The target is an anti-sigma factor antagonist from Actinophytocola: MSSEAFQEDSPGPRGFSVDVEDHGETVVLNVVGEVDLVTAPVLEESITTVLARNPEMVVVDLTEVGFLASVGMSVLIGCNEQAGDDTRFRLVASGASTFRPMELTGVADVIQIFPTREQAMTED

The starting binder is a 121-residue nanobody (VHH): QVQLVESGGGLVQAGGSLRLSCAASGYTIDDYTFGWFRQAPGKEREGVAAMLAKGSKTLYADSVKGRFTISRDKGKNTVYLQMDSLKPEDTATYYCAAFPPGSSASVYQQWGQGTQVTVSS

Computed backbone of the complex, before any changes:
């Protein structure tokens, strides 16, 4: 029995989470699960709360996101607008569940997207 | 520890109605976002309805809009999903989920155990 079997013995499917990590003047939001009708507003609130702290940079790491609905992409666009010129707003995404839909819909033309967290945090 | 308990599922004929309940213990639900999800065997889980913090807004998947209504009971720390005009496609396990306010440093989804809804043709 694996450690994930104990997680799967708990009620319901694997959950959605946002973990806020402080990296000096950069804040990283590590998003896990699916971003859909129900969870997108939750993600939005987490991002907007972080932006209110006026960090130099916010990185939304979507590496562990298995599905990104159009409502989730709308949230990211709106949060990028809220960041404006005061805060650099960057995404980490590389796979078919996140980057590809953002590329096809034109989100990648509006928000900087990096394949890795390291690149998002170090590139100018 | 916070617990969510779904109830109200069952077997119903197409066109019928069910009301699902999600009872929360261990906290006041006013500031939480609540959601209902469903998952049929072999299918992806999908969000069905959401009620944002403080009851500020309700959202529905297109597949259920006009047929399902999410609500809460001010006195019972309970969230409901009224399901009308049920179709065989609505057959699934339904889960309630709760999300603490985003002002928290981290947000972790809380899940109930699920309740089965079966709609016969």
């Amino acid at each position: 029995m694996s450690s994930e079997a104990f997680q799967e013995d708990s009620p319901g499917p694997r959950g959605f989470s946002v973990d806020v990590e402080d990296h000096g003047e950069t804040v990283v939001l590590n998003v896990v699960g699916e971003v859909d009708l129900v969870t997108a507003p939750v993600l939005e609130e987490s991002i907007t709360t972080v932006l209110a702290r006026n960090p130099e940079m916010v990185v939304v790491d979507l590496t562990e996101v298995g599905f990104l609905a159009s409502v989730g992409m709308s949230v990211l666009i709106g949060c990028n607008e809220q960041a404006g010129d005061d805060t650099r707003f960057r995404l980490v995404a590389s796979g078919a569940s996140t980057f590809r839909p953002m590329e096809l819909t034109g989100v990648a033309d509006v928000i900087q997207i990096f394949p890795t967290r390291e690149q998002a945090m170090t590139e100018d | 520890q916070v617990q969510l308990v779904e109830s109200g599922g069952g077997l119903v004929q197409a066109g019928g109605s069910l009301r699902l309940s999600c009872a929360a213990s261990g906290y006041t639900i006013d500031d939480y976002t609540f959601g209902w999800f469903r998952q049929a065997p072999g299918k992806e889980r999908e969000g069905v309805a959401a009620m944002l913090a403080k009851g500020s807004k309700t959202l529905y998947a297109d597949s259920v809009k006009g047929r399902f209504t999410i609500s809460r009971d001010k006195g019972k720390n309970t969230v409901y999903l009224q399901m009308d005009s049920l179709k065989p496609e609505d057959t699934a396990t339904y889960y309630c989920a709760a999300f603490p306010p985003g002002s928290s440093a981290s947000v972790y989804q809380q899940w109930g155990q699920g309740t089965q809804v079966t709609v016969s043709s």

Residues are numbered sequentially along each chain, without an antibody numbering scheme. All structures and binding effects here are computed rather than measured, and may be mistaken.

The site combines a target strand, Phe16 to Val20, with a loop and helix running from Leu37 through Glu45. In the binder's CDR3, Ala105, Val107 and Gln109 form backbone hydrogen bonds along the strand, while Phe99 packs against target Phe16, Val38, Thr39 and Val42. In CDR2, Ala50, Leu52 and Leu59 meet target Val38, Pro41 and Leu37, respectively. Each design modifies the parent sequence, meaning the best one so far.

## Design 1: L59F+V107H

The predicted effect of L59F+V107H on binding is strongly negative. In the parent sequence, Leu59 rests against target Leu37, and Val107 pairs its backbone with target Val18. The variant cannot be placed reliably, so its contacts are unknown. Either new ring might crowd the interface, and neither is kept.

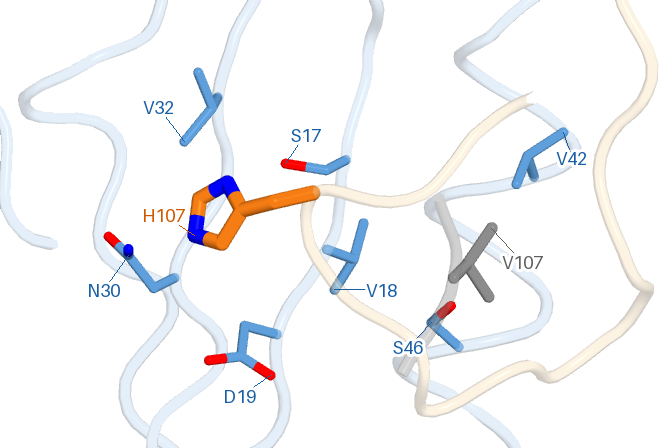
V107H laid onto the parent pose, with the old side chain gray, the new one orange, and target residues including Val18, Val42 and Ser46 blue. Dashes in these pictures mark polar contacts in a single prediction; some don't hold up in repeat predictions, and the text doesn't count them.

## Design 2: A105G+Y108T

For A105G+Y108T, binding is expected to rise. Binder position 105 loses its backbone hydrogen bond to target Val20. Binder Tyr108 packs against target Ser17 and hydrogen-bonds to Asp19, whereas Thr108 only grazes the strand. These thinner contacts do not explain the gain. Both substitutions enter the parent sequence.

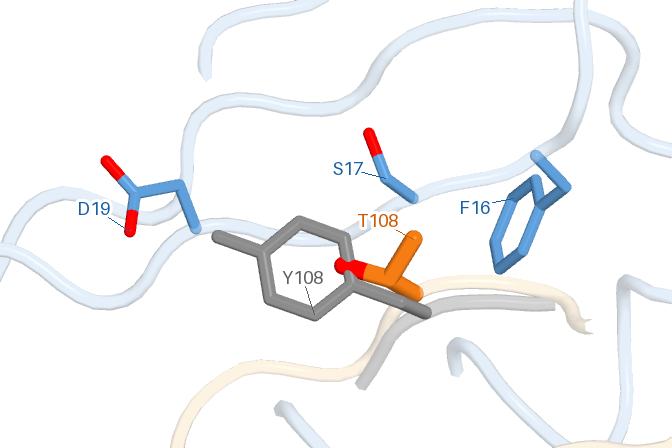
Y108T beside target Phe16, Ser17 and Asp19.

## Design 3: A50V+A53R+P101T

The short version for A50V+A53R+P101T: better predicted binding. Binder Ala53 has no steady contact, but Arg53 forms a salt bridge with target Glu45. Binder Thr101 packs against the same glutamate, which Pro101 only brushes, and position 50 stays on target Val38.

Elsewhere, binder Gly105 gains a backbone hydrogen bond to target Ser46 and Val107 gains packing on target Val18, while binder Leu59, Gly102 and Ser106 lose contacts. Pairing a positive charge with the acidic helix residue plausibly helps, though it is not tested alone. All three substitutions carry forward.

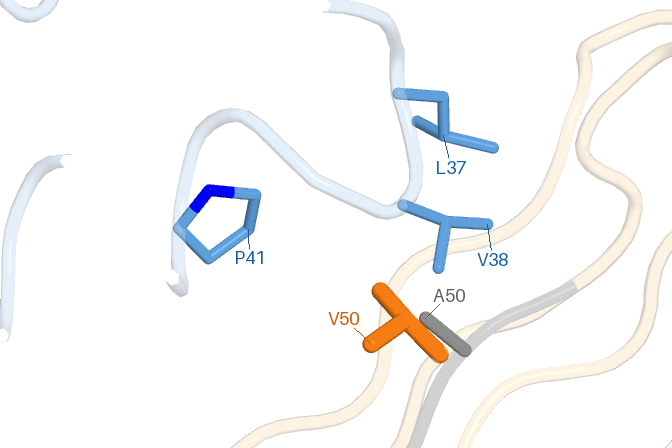
A50V beside target Leu37, Val38 and Pro41.

## Design 4: F99D+S104Y

The computed binding change for F99D+S104Y is a large decrease. No dependable complex emerges. Aspartate puts a charge where binder Phe99 meets a largely nonpolar patch around target Phe16, which is probably costly. Binder Ser104 only skims the target, and the tyrosine's share is unknown. The parent sequence stands.

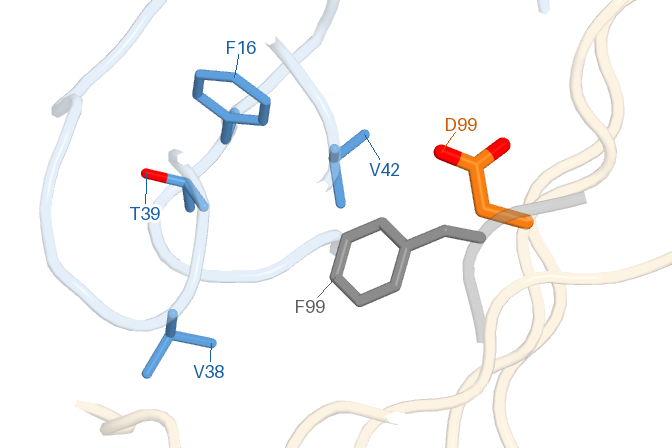
F99D with target Phe16, Val38, Thr39 and Val42.

## Design 5: F99I

Predicted effect on affinity, F99I: highly detrimental. This substitution alone leaves the binder without a credible placement, and it is dropped. Isoleucine is still hydrophobic, so the patch formed by target Phe16, Val38, Thr39 and Val42 appears to need the reach or flat shape of the aromatic ring.

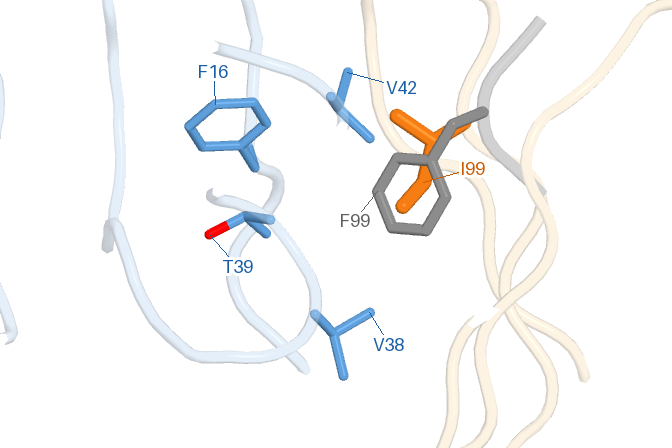
F99I with target Phe16, Val38, Thr39 and Val42.

## Design 6: V107E+Q109M

The modelled effect of V107E+Q109M on binding is strongly negative. Binder Val107 lies against target Val18 and Val42, an unpromising setting for a carboxylate. The side chain of binder Gln109 hydrogen-bonds to the backbone of target Phe16, a role methionine cannot fill. Either could explain why no reliable complex is found, and both are discarded.

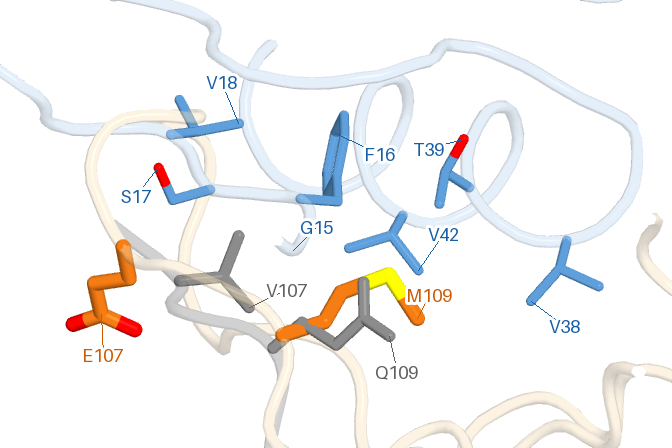
V107E+Q109M laid onto the parent pose, near target Phe16, Val18 and Val42.

## Design 7: F99L+S106R

For F99L+S106R, binding is expected to fall sharply. Leucine removes the binder's ring from beside target Phe16, and arginine replaces a small serine that hydrogen-bonds to the backbone of target Val20. The new geometry is uncertain. The result agrees with F99I, although arginine may contribute, and the parent sequence is unchanged.

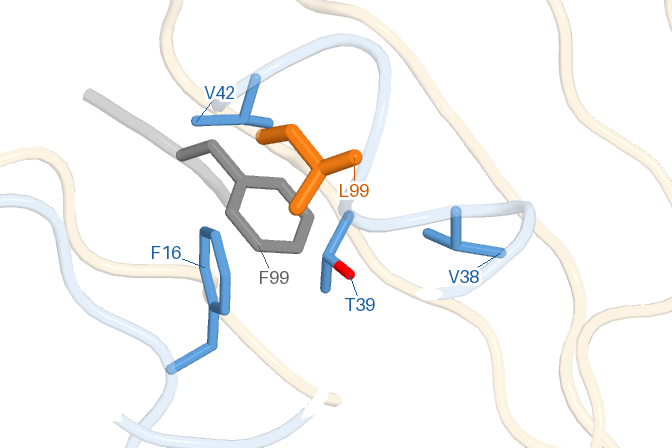
F99L with target Phe16, Val38, Thr39 and Val42.

## Design 8: V50T+V107L

In short, V50T+V107L gives much worse predicted binding. Threonine brings a hydroxyl to the nonpolar contact with target Val38, while leucine lengthens the side chain facing target Val18 and Val42. With no trustworthy pose, a polarity penalty cannot be told apart from a poor fit. Neither substitution is retained.

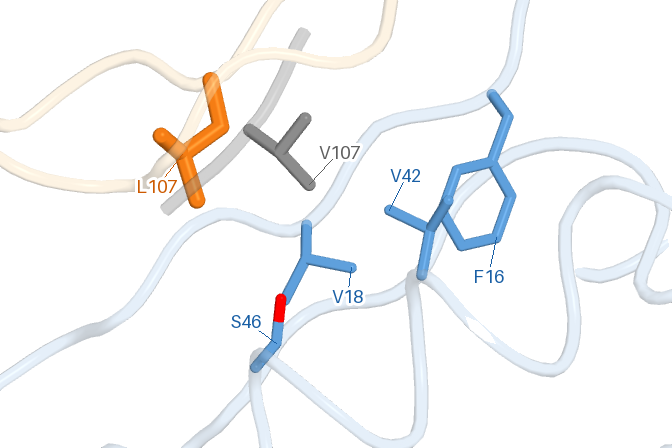
V107L laid onto the parent pose, near target Phe16, Val18, Val42 and Ser46.

## Design 9: G105S+Q109A

The predicted binding change for G105S+Q109A is a steep decrease. Binder Ala109 keeps the backbone pairing with target Phe16 but loses glutamine's packing and side-chain hydrogen bond. Binder Ser105 lacks glycine's backbone bond to target Ser46. New contacts from binder Thr101 to target Val42 and Glu45 apparently do not compensate, and the pair is set aside.

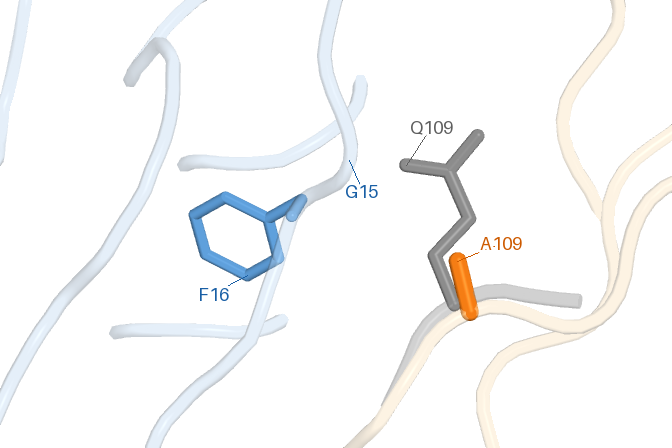
Q109A beside target Gly15 and Phe16.

## Design 10: G35D+F99L+S106N

Expected effect on affinity, G35D+F99L+S106N: severely detrimental. The design places a charge near target Val38, removes the binder's ring from that same patch, and enlarges the serine that bonds to target Val20. Any of these could account for the lack of a convincing complex. None carries forward.

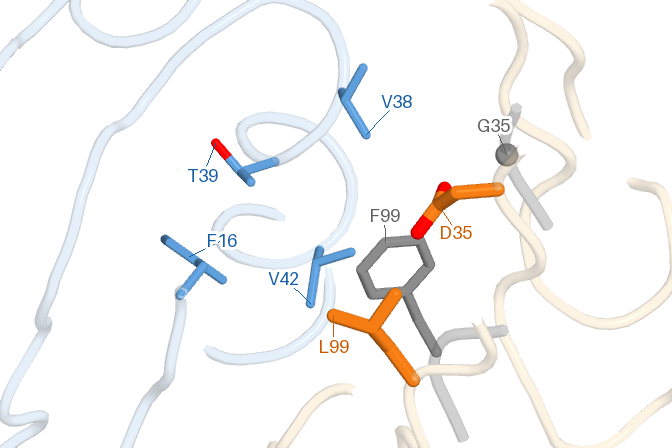
G35D+F99L with target Phe16, Val38, Thr39 and Val42.

## Design 11: L52V+S106Y+V107I

The computed effect of L52V+S106Y+V107I on binding is strongly negative. Binder Val52 still meets target Pro41. Tyr106 trades serine's hydrogen bond to target Val20 for packing against target Ser17 and Asp19. Binder Ile107 keeps its backbone bond to target Val18 but no longer packs against that residue. A poorer fit along the strand seems the likeliest cause, and the parent sequence stays.

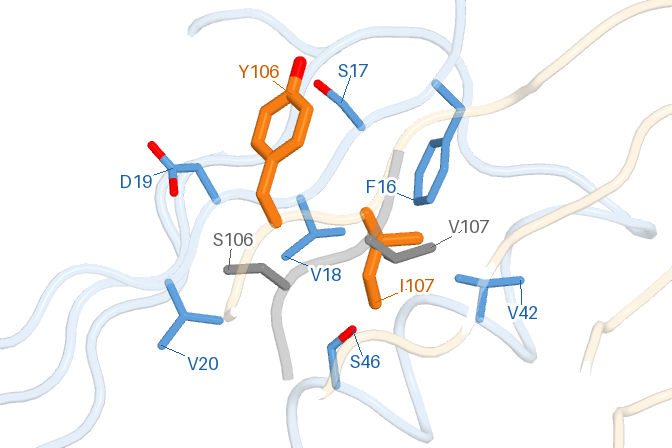
S106Y+V107I along target Phe16 to Val20, with Val42 and Ser46.

## Design 12: V50A

For V50A, binding is expected to rise. Alanine contacts target Val38 just as valine does, and binder Arg45 loses its packing against target Pro13, so the contacts offer no clear reason. The smaller side chain may simply fit more easily. This reversion is kept, and it suggests that the gain in design 3 comes from A53R, P101T or both.

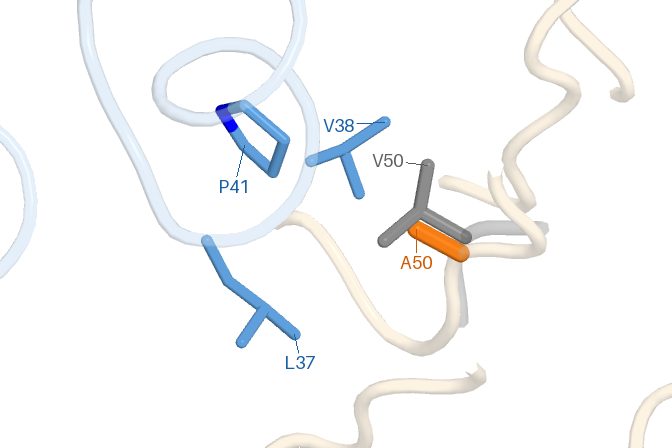
V50A beside target Leu37, Val38 and Pro41.

## Design 13: L52V+G102D

The short version for L52V+G102D: better modelled binding. The shorter Val52 preserves the binder's contact with target Pro41, and binder position 102 has no persistent target contact as either glycine or aspartate. The contacts leave the gain unexplained. Both substitutions join the parent sequence, and L52V now looks a less likely cause of the loss in design 11.

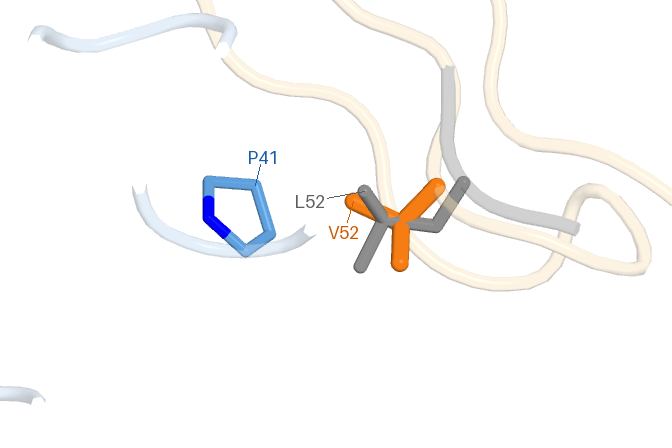
L52V beside target Pro41.

## Design 14: G35L

The computed binding change for G35L is a large decrease. Binder Gly35 hardly reaches target Val38. Leucine packs against it, but binder Phe99 loses its own contact with that valine. The added bulk seems to compete with the aromatic ring for space, so glycine stays.

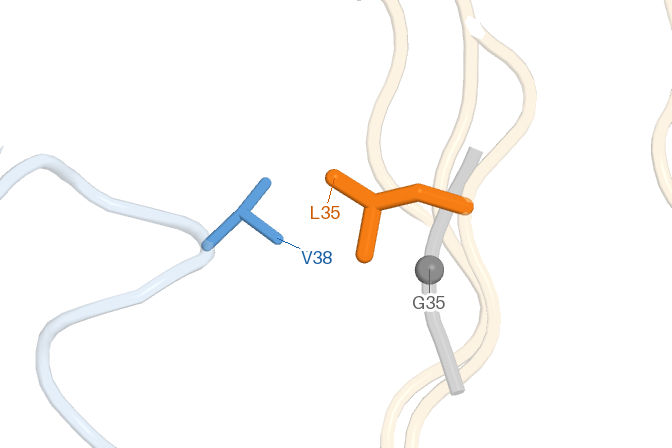
G35L beside target Val38.

## Design 15: T101N

Effect on affinity, T101N: essentially none expected. Binder Thr101 packs against target Glu45, whereas asparagine makes only glancing contact. That packing appears dispensable in this background. With no clear gain, the parent sequence keeps threonine.

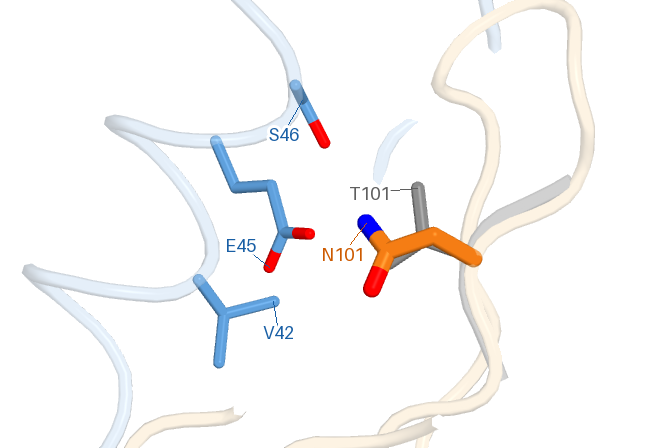
T101N near target Val42, Glu45 and Ser46.

## Design 16: T33Y+S106F

The predicted effect of T33Y+S106F on binding is strongly negative. Binder Thr33 touches target Val42, and tyrosine extends this to Pro41 and Glu45, with a hydrogen bond to the latter. Binder Phe106 lies against target Val18 and Asp19 but gives up the bond to Val20.

The pose shifts, and binder Leu59, Thr101 and Gly105 lose their contacts with target Pro41, Glu45 and Ser46, respectively. The rings may gain local packing at the expense of the overall fit. Both are dropped.

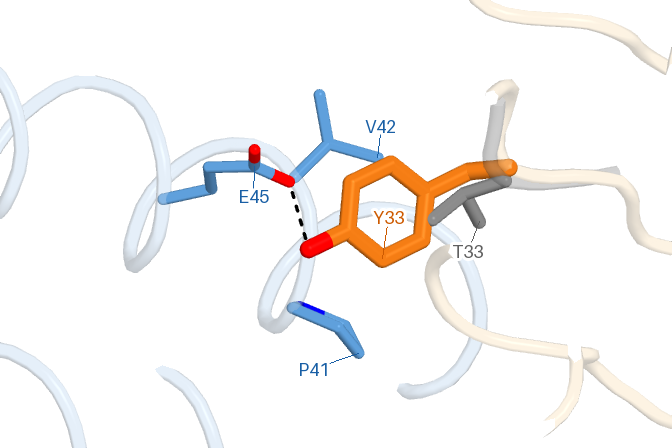
T33Y with target Pro41, Val42 and Glu45.

## Design 17: L59W+T108Q

For L59W+T108Q, binding is expected to fall sharply. In the current parent sequence, Leu59 spans target Leu37 and Pro41, but tryptophan retains only Leu37. Binder position 108 stays at the fringe of the strand. Together with design 1, this hints that aromatic bulk fits poorly at binder position 59, though neither design isolates it. The pair is not kept.

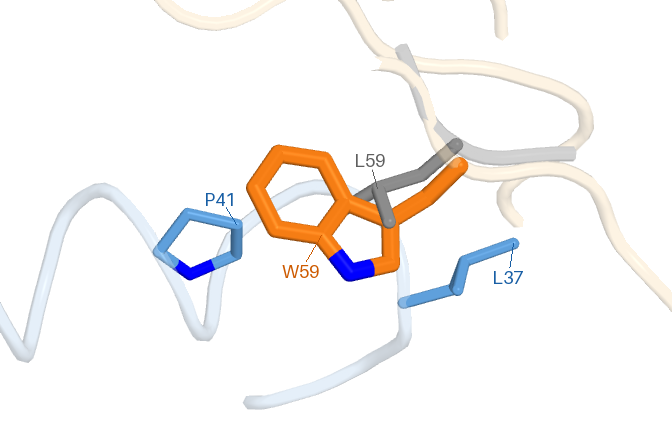
L59W beside target Leu37 and Pro41.

## Design 18: F99I+S104Y+Q109N

In brief, F99I+S104Y+Q109N gives much worse predicted binding. Binder Ile99 reaches only target Val42, losing Phe16, Val38 and Thr39. Binder Asn109 still contacts target Phe16 but loses the backbone-to-backbone pairing, while Tyr104 adds a backbone hydrogen bond to target Arg53. Given design 5, F99I could be enough to explain the loss. The parent sequence is unchanged.

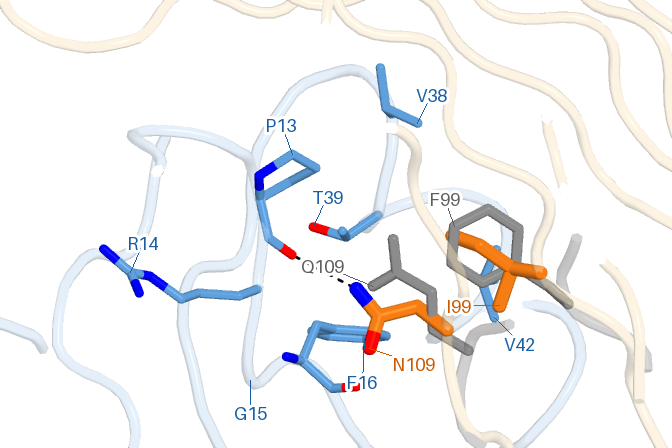
F99I+Q109N with target residues including Phe16, Val38, Thr39 and Val42.

## Final sequence and target preferences

The best sequence overall is that of design 13: QVQLVESGGGLVQAGGSLRLSCAASGYTIDDYTFGWFRQAPGKEREGVAAMVRKGSKTLYADSVKGRFTISRDKGKNTVYLQMDSLKPEDTATYYCAAFPTDSSGSVTQQWGQGTQVTVSS

It differs from the start by L52V+A53R+P101T+G102D+A105G+Y108T. Its predicted binding is far better, and its interface is modelled with confidence.

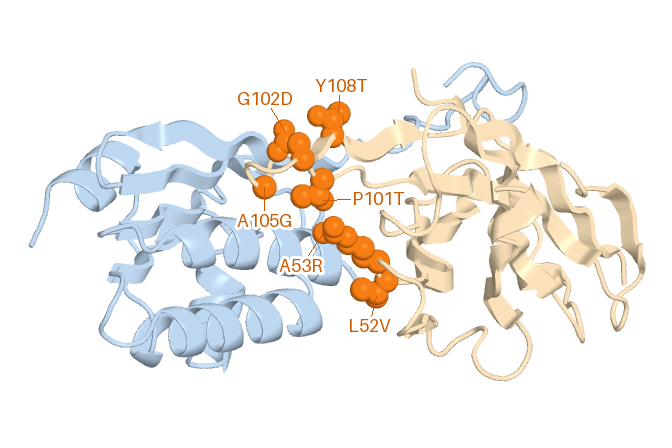
The final complex, with the target pale blue, the binder pale orange, and side chains that differ from the start as orange spheres.

The predictions favor a binder that covers the nonpolar patch around target Phe16, Val38 and Val42 while pairing with the adjacent strand. The clearest preferences are phenylalanine at binder position 99 and small residues facing target Val38, namely binder Gly35 and Ala50.

Along CDR3, the favored set is Gly105 bonding to target Ser46, a small polar Ser106 bonding to target Val20, a compact Val107 against target Val18, and Gln109 engaging target Phe16 through both backbone and side chain. At the helix, the predictions favor aliphatic binder residues at 52 and 59 over target Pro41, and a positive Arg53 opposite target Glu45. These preferences rest on combined substitutions and are less certain. Binder position 101 accepts threonine or asparagine.

The predictions argue against replacing binder Phe99, even with another hydrophobic residue, and against adding bulk at position 35. More tentatively, they disfavor charge on the nonpolar patch and larger side chains at binder positions 33, 59, 106 and 107. New packing is not expected to help when it displaces the ring's contacts or the CDR3 hydrogen bonds.